Biochemist: The target is a RICIN domain-containing protein from Streptomyces: MTYTPNTGANQKWNFTRQPDGSYEIVNAESGLCADISGGSTAAGAKVIQWTCHGGANQRWTVVRGQDGTHTVTSVKSGLLLTTASTAAGSPVTQQPDTGSALQHWTIT

The starting design is a 74-residue minibinder: SPMNLPGVVEAIELDDRRAVVVFRYDPPLPVPADRRYLVVAYRKDDAGRYRAVDDDGYSEAEAQRIIVAVRALA

The two are predicted to dock like this:
């Protein structure tokens, strides 16, 4: 499974379902996990790639919307995976749900 | 096993089913100093695989106090 922001930018991330129904998000090239820096629950905390340790700051709930895009919510913070822009390589943080297209991801 | 993962600075087996592993986010990763140490509690599932049941980020001093307290329980 791969996903990109709702801009069509393409990076390969594997979503691996966990026994509790949440997902790990693993970069196919690095083998590292999408990780909320320091296990933070704060809005604006950065999402980084880091060793896959299974903690809640590396587990995500994925919900598909009617438009076919997905929201991706941190199990630890309840905040949404959010890109700063549609440009490839844009920083990713966790943020409150605003309905923004920057929080809507295409996962195939 | 989570005890052999990159970033581990301490691993403490409490018993045959439970462990606490302390990870350090290394510079230049953008992690505040008060959260640079991630402490993860693990418990084995029925298949004997460790599953994380809790985690939080701490300063170095807080993590050291946690390590001392956890070793006293082991």
């Amino acid at each position: 499974m791969t996903y990109t922001p709702n801009t069509g930018a393409n990076q390969k991330w594997n979503f691996t379902r966990q026994p509790d129904g949440s997902y790990e998000i693993v970069n196919a090239e690095s083998g590292l996990c999408a990780d909320i820096s320091g296990g933070s629950t704060a809005a604006g905390a950065k999402v980084i790639q880091w060793t896959c340790h299974g903690g809640a700051n590396q587990r995500w709930t994925v919900v598909r919307g009617q438009d076919g895009t997905h929201t991706v919510t941190s199990v630890k913070s309840g905040l949404l995976l959010t890109t700063a822009s549609t440009a490839a390589g844009s920083p990713v943080t966790q943020q409150p749900d605003t309905g923004s297209a920057l929080q809507h991801w295409t996962i195939t | 096993s989570p005890m052999n993962l990159p970033g581990v600075v301490e691993a403490i087996e409490l018993d045959d089913r439970r462990a606490v592993v302390v990870f350090r986010y290394d510079p230049p990763l953008p992690v505040p100093a008060d959260r640079r140490y991630l402490v993860v509690a693990y418990r084995k599932d029925d298949a004997g695989r460790y599953r994380a049941v809790d985690d939080d980020g701490y300063s170095e001093a807080e993590a050291q106090r946690i390590i001392v307290a956890v070793r006293a329980l082991a």

Where do they meet?

Structural biologist: At the target's strand residues D35, I48 and W50, its loops at S37 to S40 and T51 to N57, and nearby K46 and K76. All structures and binding effects here are model predictions, not experimental findings. Each round makes replacements in the binder and is compared with the template, the best design so far.

Biochemist: In the binder's third strand, V40 grazes the target's H53. Should I expect V40R to leave binding intact, or change it?

Structural biologist: Change it, much for the worse, in the prediction. No reliable binding arrangement emerges. A long, charged side chain probably fits poorly beside that ring.

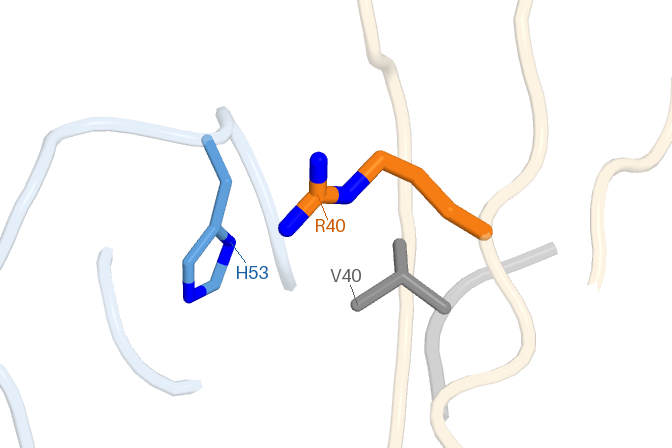
V40R beside target H53, with the old side chain gray, the new one orange and target residues blue, as in all close-ups. These views use one predicted model apiece and draw its polar contacts as dashes; the text goes by what most predictions agree on, which may be fewer bonds.

Biochemist: F23, in the second strand, rests against the target's W50 and H53. With F23W, would the binder hold on more firmly?

Structural biologist: No, far less firmly, the model predicts, and it cannot place the binder with confidence. Tryptophan may be too bulky for the space by those two rings.

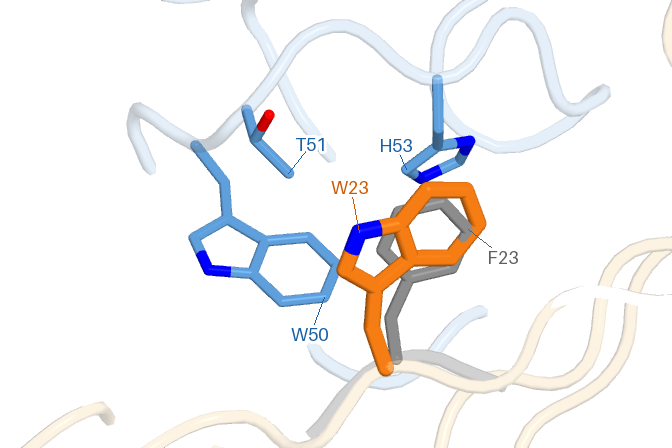
F23W overlaid on the template's pose, with target W50, T51 and H53.

Biochemist: Is R24K/Y25R/L29I tolerated without loss of affinity? Strand residue R24 brushes the target's W50. In the following loop, L29 touches target I48, while Y25 hydrogen-bonds to target D35, N57 and the G38 backbone and lies against I48 and W50.

Structural biologist: No, predicted affinity falls sharply, with no dependable pose. Losing that well-connected tyrosine is the likeliest cause, but the three replacements cannot be separated.

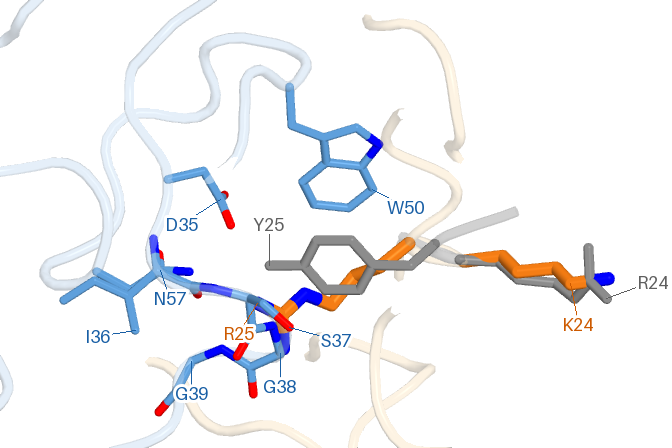
Y25R and R24K overlaid on the template's pose, with target D35, G38, W50 and N57.

Biochemist: D55, in the fourth strand, sits against the target's G55, hydrogen-bonds to A56, and meets K76 through a backbone hydrogen bond and a salt bridge. What should I expect from D55Q?

Structural biologist: Much weaker predicted binding, and no settled complex. Glutamine is longer and neutral, so it probably suits neither the target's backbone nor its lysine.

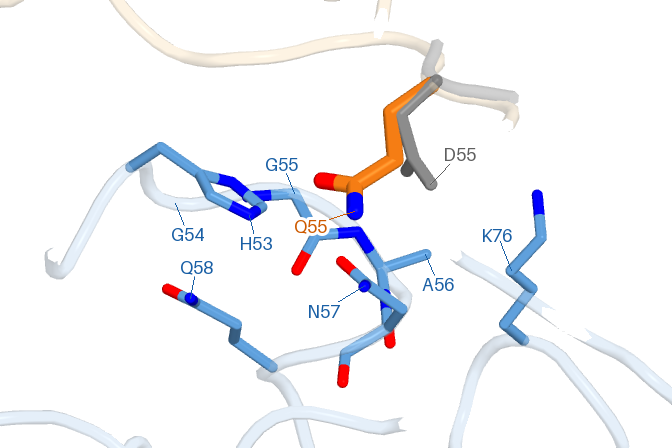
D55Q overlaid on the template's pose, with target G55, A56 and K76.

Biochemist: L38, in the third strand, leans on the target's H53. Would L38Q give a firmer hold?

Structural biologist: Yes, a far firmer one is predicted, and this becomes the template. Q38 touches target W50 and H53 and hydrogen-bonds to N57, although the binder's L5 loses contact with H53. The amide likely satisfies a polar partner that leucine cannot.

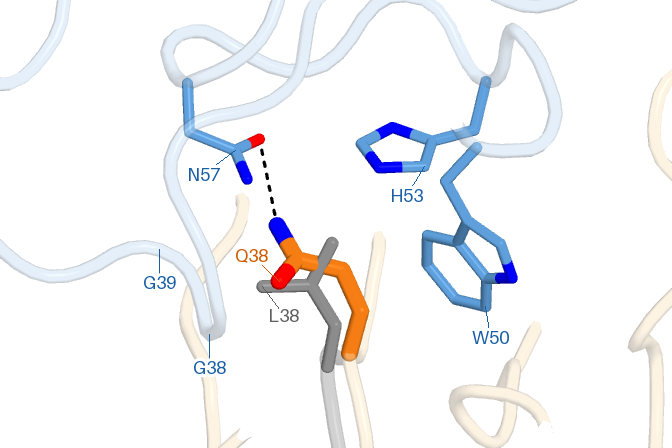
L38Q with target W50, H53 and N57.

Biochemist: V40 now nestles against the target's H53. Is V40I tolerated?

Structural biologist: Yes, and predicted affinity even improves, so it is carried forward. I40 keeps that contact, and the binder's L5 regains H53. Q38 trades its packing against target W50 and H53 for a hydrogen bond to H53, and binder A52 eases off target G54. One extra carbon plausibly fills the space better without adding polarity.

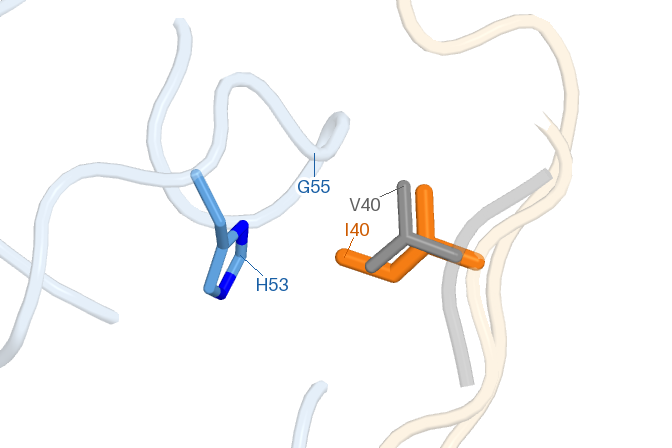
V40I with target H53 and G55.

Biochemist: L5, in a loop near the binder's N-terminus, touches the target's H53. Should I expect L5A to change binding?

Structural biologist: Yes, much for the worse, by prediction. Alanine only skims target T51. The binder's F23 also loses target W50, and Y25 its hydrogen bond to target G38, suggesting that leucine's bulk helps seat the wider interface.

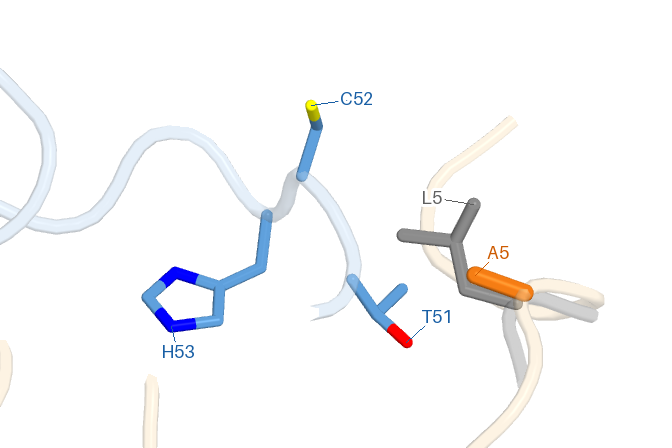
L5A with target T51, C52 and H53.

Biochemist: Would Y25F/P32T/D56Q tighten the hold? Y25 has its hydrogen bonds to the target's D35, N57 and G38, loop residue P32 grazes target S37, and strand residue D56 forms a salt bridge with target K76.

Structural biologist: No, the predicted hold is far weaker, with no trustworthy pose. Phenylalanine lacks the hydrogen-bonding hydroxyl and glutamine lacks the charge. Either loss could matter, as could removing the proline.

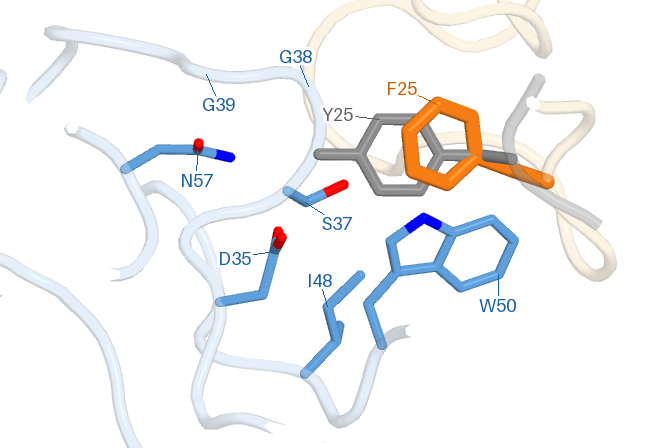
Y25F with target D35, G38, W50 and N57.

Biochemist: R51, in the fourth strand, lies against the target's P19. Is R51E tolerated?

Structural biologist: No, much of the predicted affinity is lost, and the binder's placement becomes uncertain. Glutamate is shorter and reverses the charge, but that peripheral contact hardly explains so large an effect.

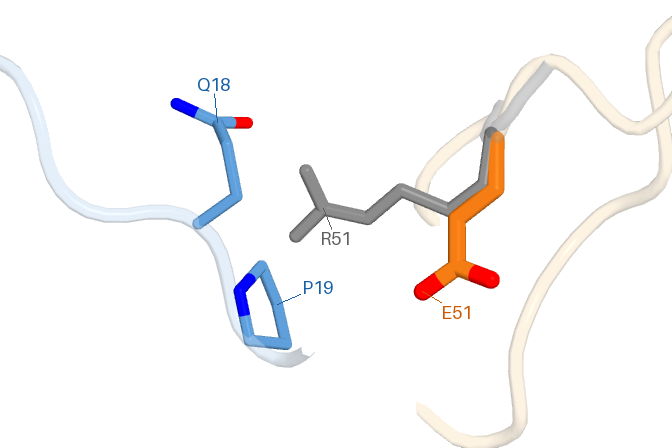
R51E overlaid on the template's pose, with target Q18 and P19.

Biochemist: Loop residue P6 hydrogen-bonds through its backbone to the target's T51. Should P6D leave binding intact?

Structural biologist: No, computed binding is far worse, and no convincing complex forms. Aspartate could make the same backbone bond, so proline's rigidity may be what positions the loop.

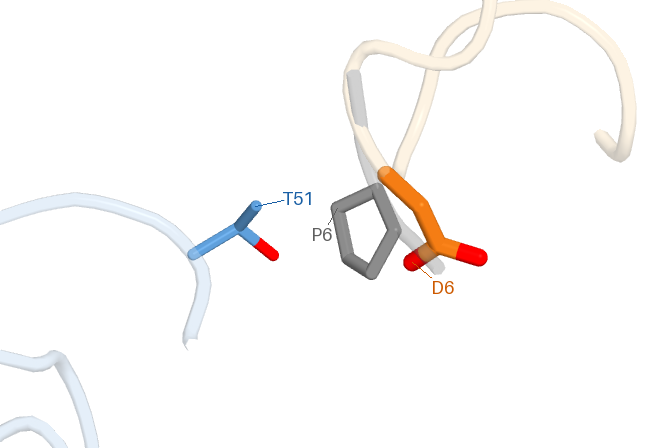
P6D overlaid on the template's pose, with target T51.

Biochemist: The binder's loop residue R35 hydrogen-bonds to the backbone of target G38 and G39 and rests on G38 and S40. Would R35E hold more firmly?

Structural biologist: No, far less firmly in the model. E35 retains only target S40, while the binder's F23 loses target W50 and Y25 its bond to target G38. A carboxylate probably sits badly facing backbone carbonyl oxygens.

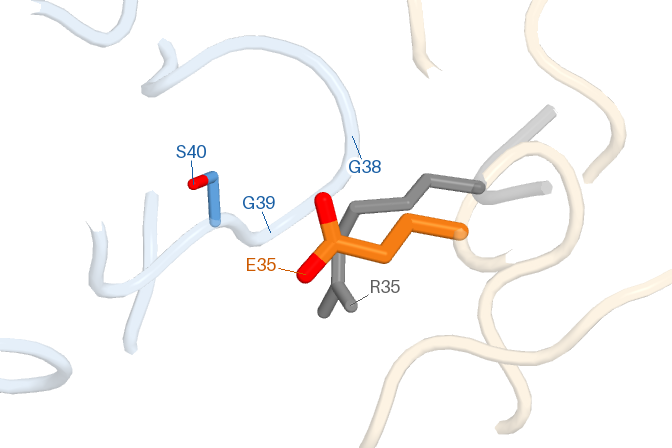
R35E with target G38, G39 and S40.

Biochemist: A52, in the fourth strand, lightly touches the target's H53, G54, G55 and R59. Is A52N tolerated?

Structural biologist: No, predicted affinity drops steeply. The binder adopts a different pose, in which N52 just reaches target M1. The original arrangement may leave room only for a small side chain.

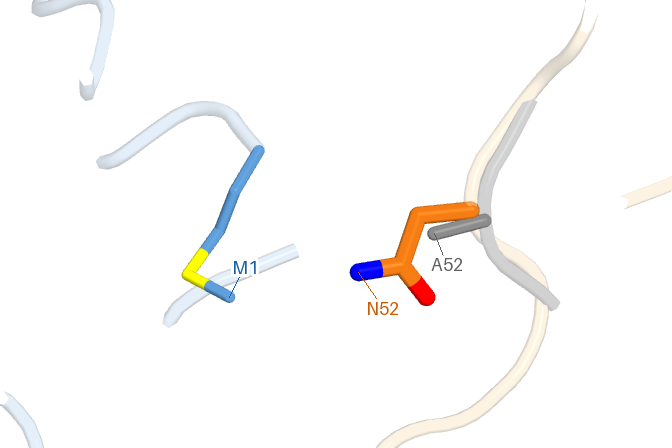
A52N with target M1, the old binder overlaid on the new pose.

Biochemist: What should I expect from P28H/Q38Y/V68A? Q38 hydrogen-bonds to the target's H53 and N57. Neither P28, in a loop, nor V68, in the helix, has a lasting target contact.

Structural biologist: A change for the better in predicted binding, making this the template. Y38 hydrogen-bonds to target N57 and spreads across G38, G39, H53 and N57. The binder's D55 gains packing against target A56 but loses its salt bridge to K76, so its short reach to the backbone may matter more than that bridge. H28 and A68 make no steady contact. Tyrosine's broad ring is the likely contributor, though this round does not isolate it.

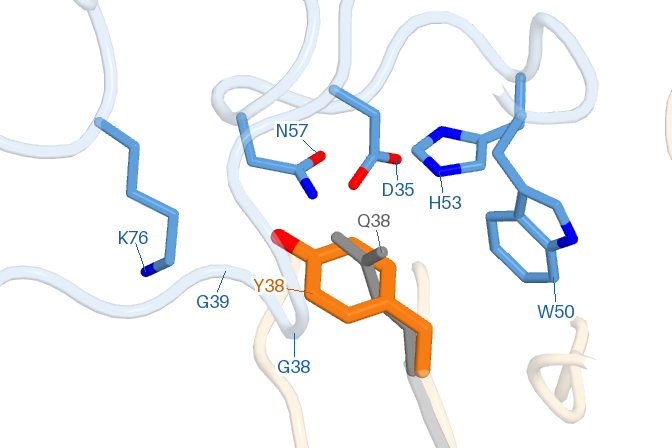
Q38Y with target G38, G39, H53 and N57.

Biochemist: R35 still hydrogen-bonds to the backbone of the target's G38 and G39. Would R35K give a firmer hold?

Structural biologist: No, about as firm as before is the prediction, so the template stays. Lysine lies against target G38 and S40 without those hydrogen bonds. Given the glutamate result, a long, positive side chain seems more important than the bonds themselves.

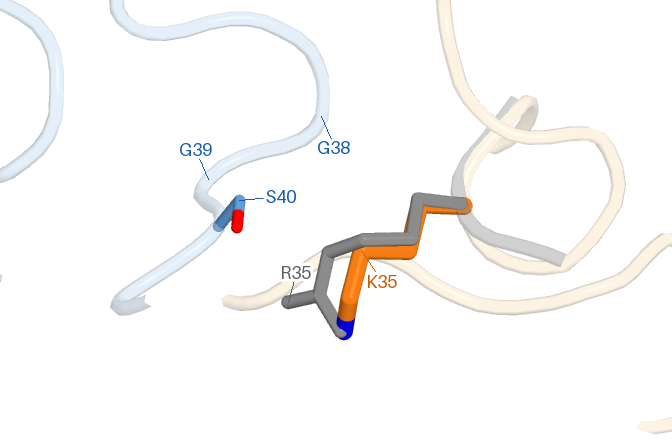
R35K with target G38, G39 and S40.

Biochemist: And R51, against the target's P19: is R51F tolerated?

Structural biologist: No, predicted affinity suffers badly. The pose shifts, and F51 has no consistent target contact. Both an acid and an aromatic ring fare poorly here, so arginine's charge or reach may matter, but the contacts leave the reason open.

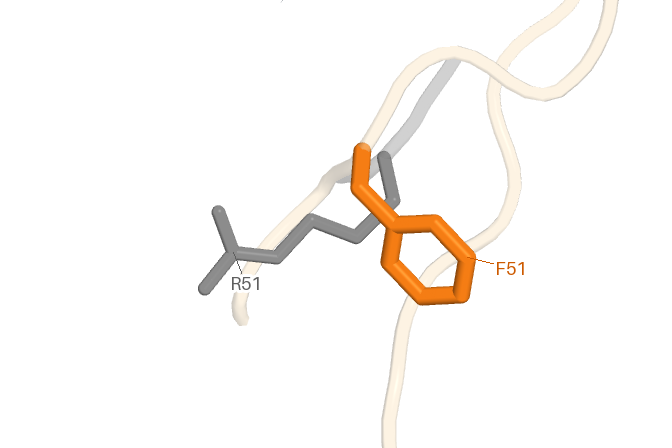
R51F, with the old binder overlaid on the new pose and no target residue close enough to draw.

Biochemist: Loop residue P30 makes a backbone hydrogen bond to the target's S37 and touches K46 and I48. Should I expect P30D to change binding?

Structural biologist: It should leave predicted binding about intact, and the template keeps proline. D30 preserves the bond to target S37 and adds a salt bridge with K46, but loses I48. The gain and loss plausibly cancel.

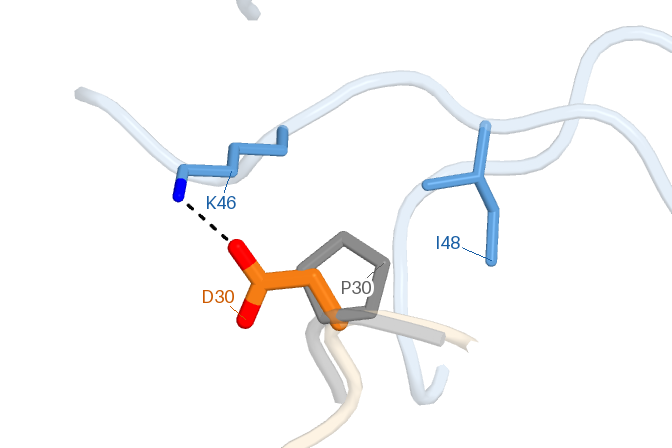
P30D with target K46 and I48.

Biochemist: I40 sits against the target's H53. Would I40H hold on more firmly?

Structural biologist: No, far less firmly according to the model, which finds no reliable pose. As with arginine, a larger, polar side chain seems ill suited to a spot that accepts valine and isoleucine.

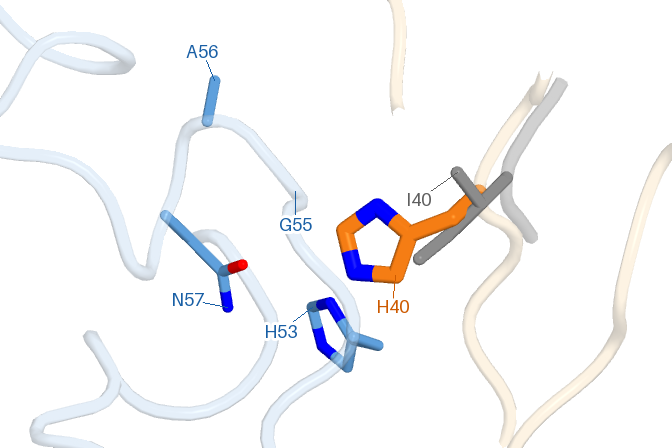
I40H overlaid on the template's pose, with target H53, G55 and N57.

Biochemist: Which design comes out best overall?

Structural biologist: The one carrying P28H/L38Y/V40I/V68A, with a confidently modelled interface and far better predicted binding than the start: SPMNLPGVVEAIELDDRRAVVVFRYDPHLPVPADRRYYVIAYRKDDAGRYRAVDDDGYSEAEAQRIIAAVRALA

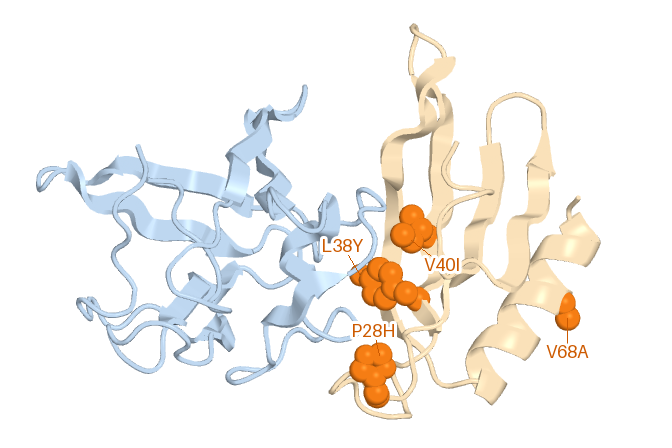
The final complex, with the target pale blue, the binder pale orange and side chains that differ from the start as orange spheres.

Biochemist: So what does this target want from a binder?

Structural biologist: The predictions favor surrounding its H53 with well-fitted side chains: the binder's L5, F23 and I40, with Y42 hydrogen-bonding to the backbone. At binder position 38, they favor a hydrogen-bonding partner for target N57, either glutamine or the tyrosine of the best design. Binder Y25 appears central, reaching target D35, N57, I48 and W50, though it is only ever replaced alongside other residues.

Around that core, they favor keeping the binder's P6, R51, small A52, and D55 against the target's backbone, with D56 facing target K76. Binder position 35 takes arginine or lysine, and position 30 proline or aspartate. They disfavor shrinking L5, enlarging F23 or A52, putting large polar residues at 40, and placing acids at 6, 35 or 51.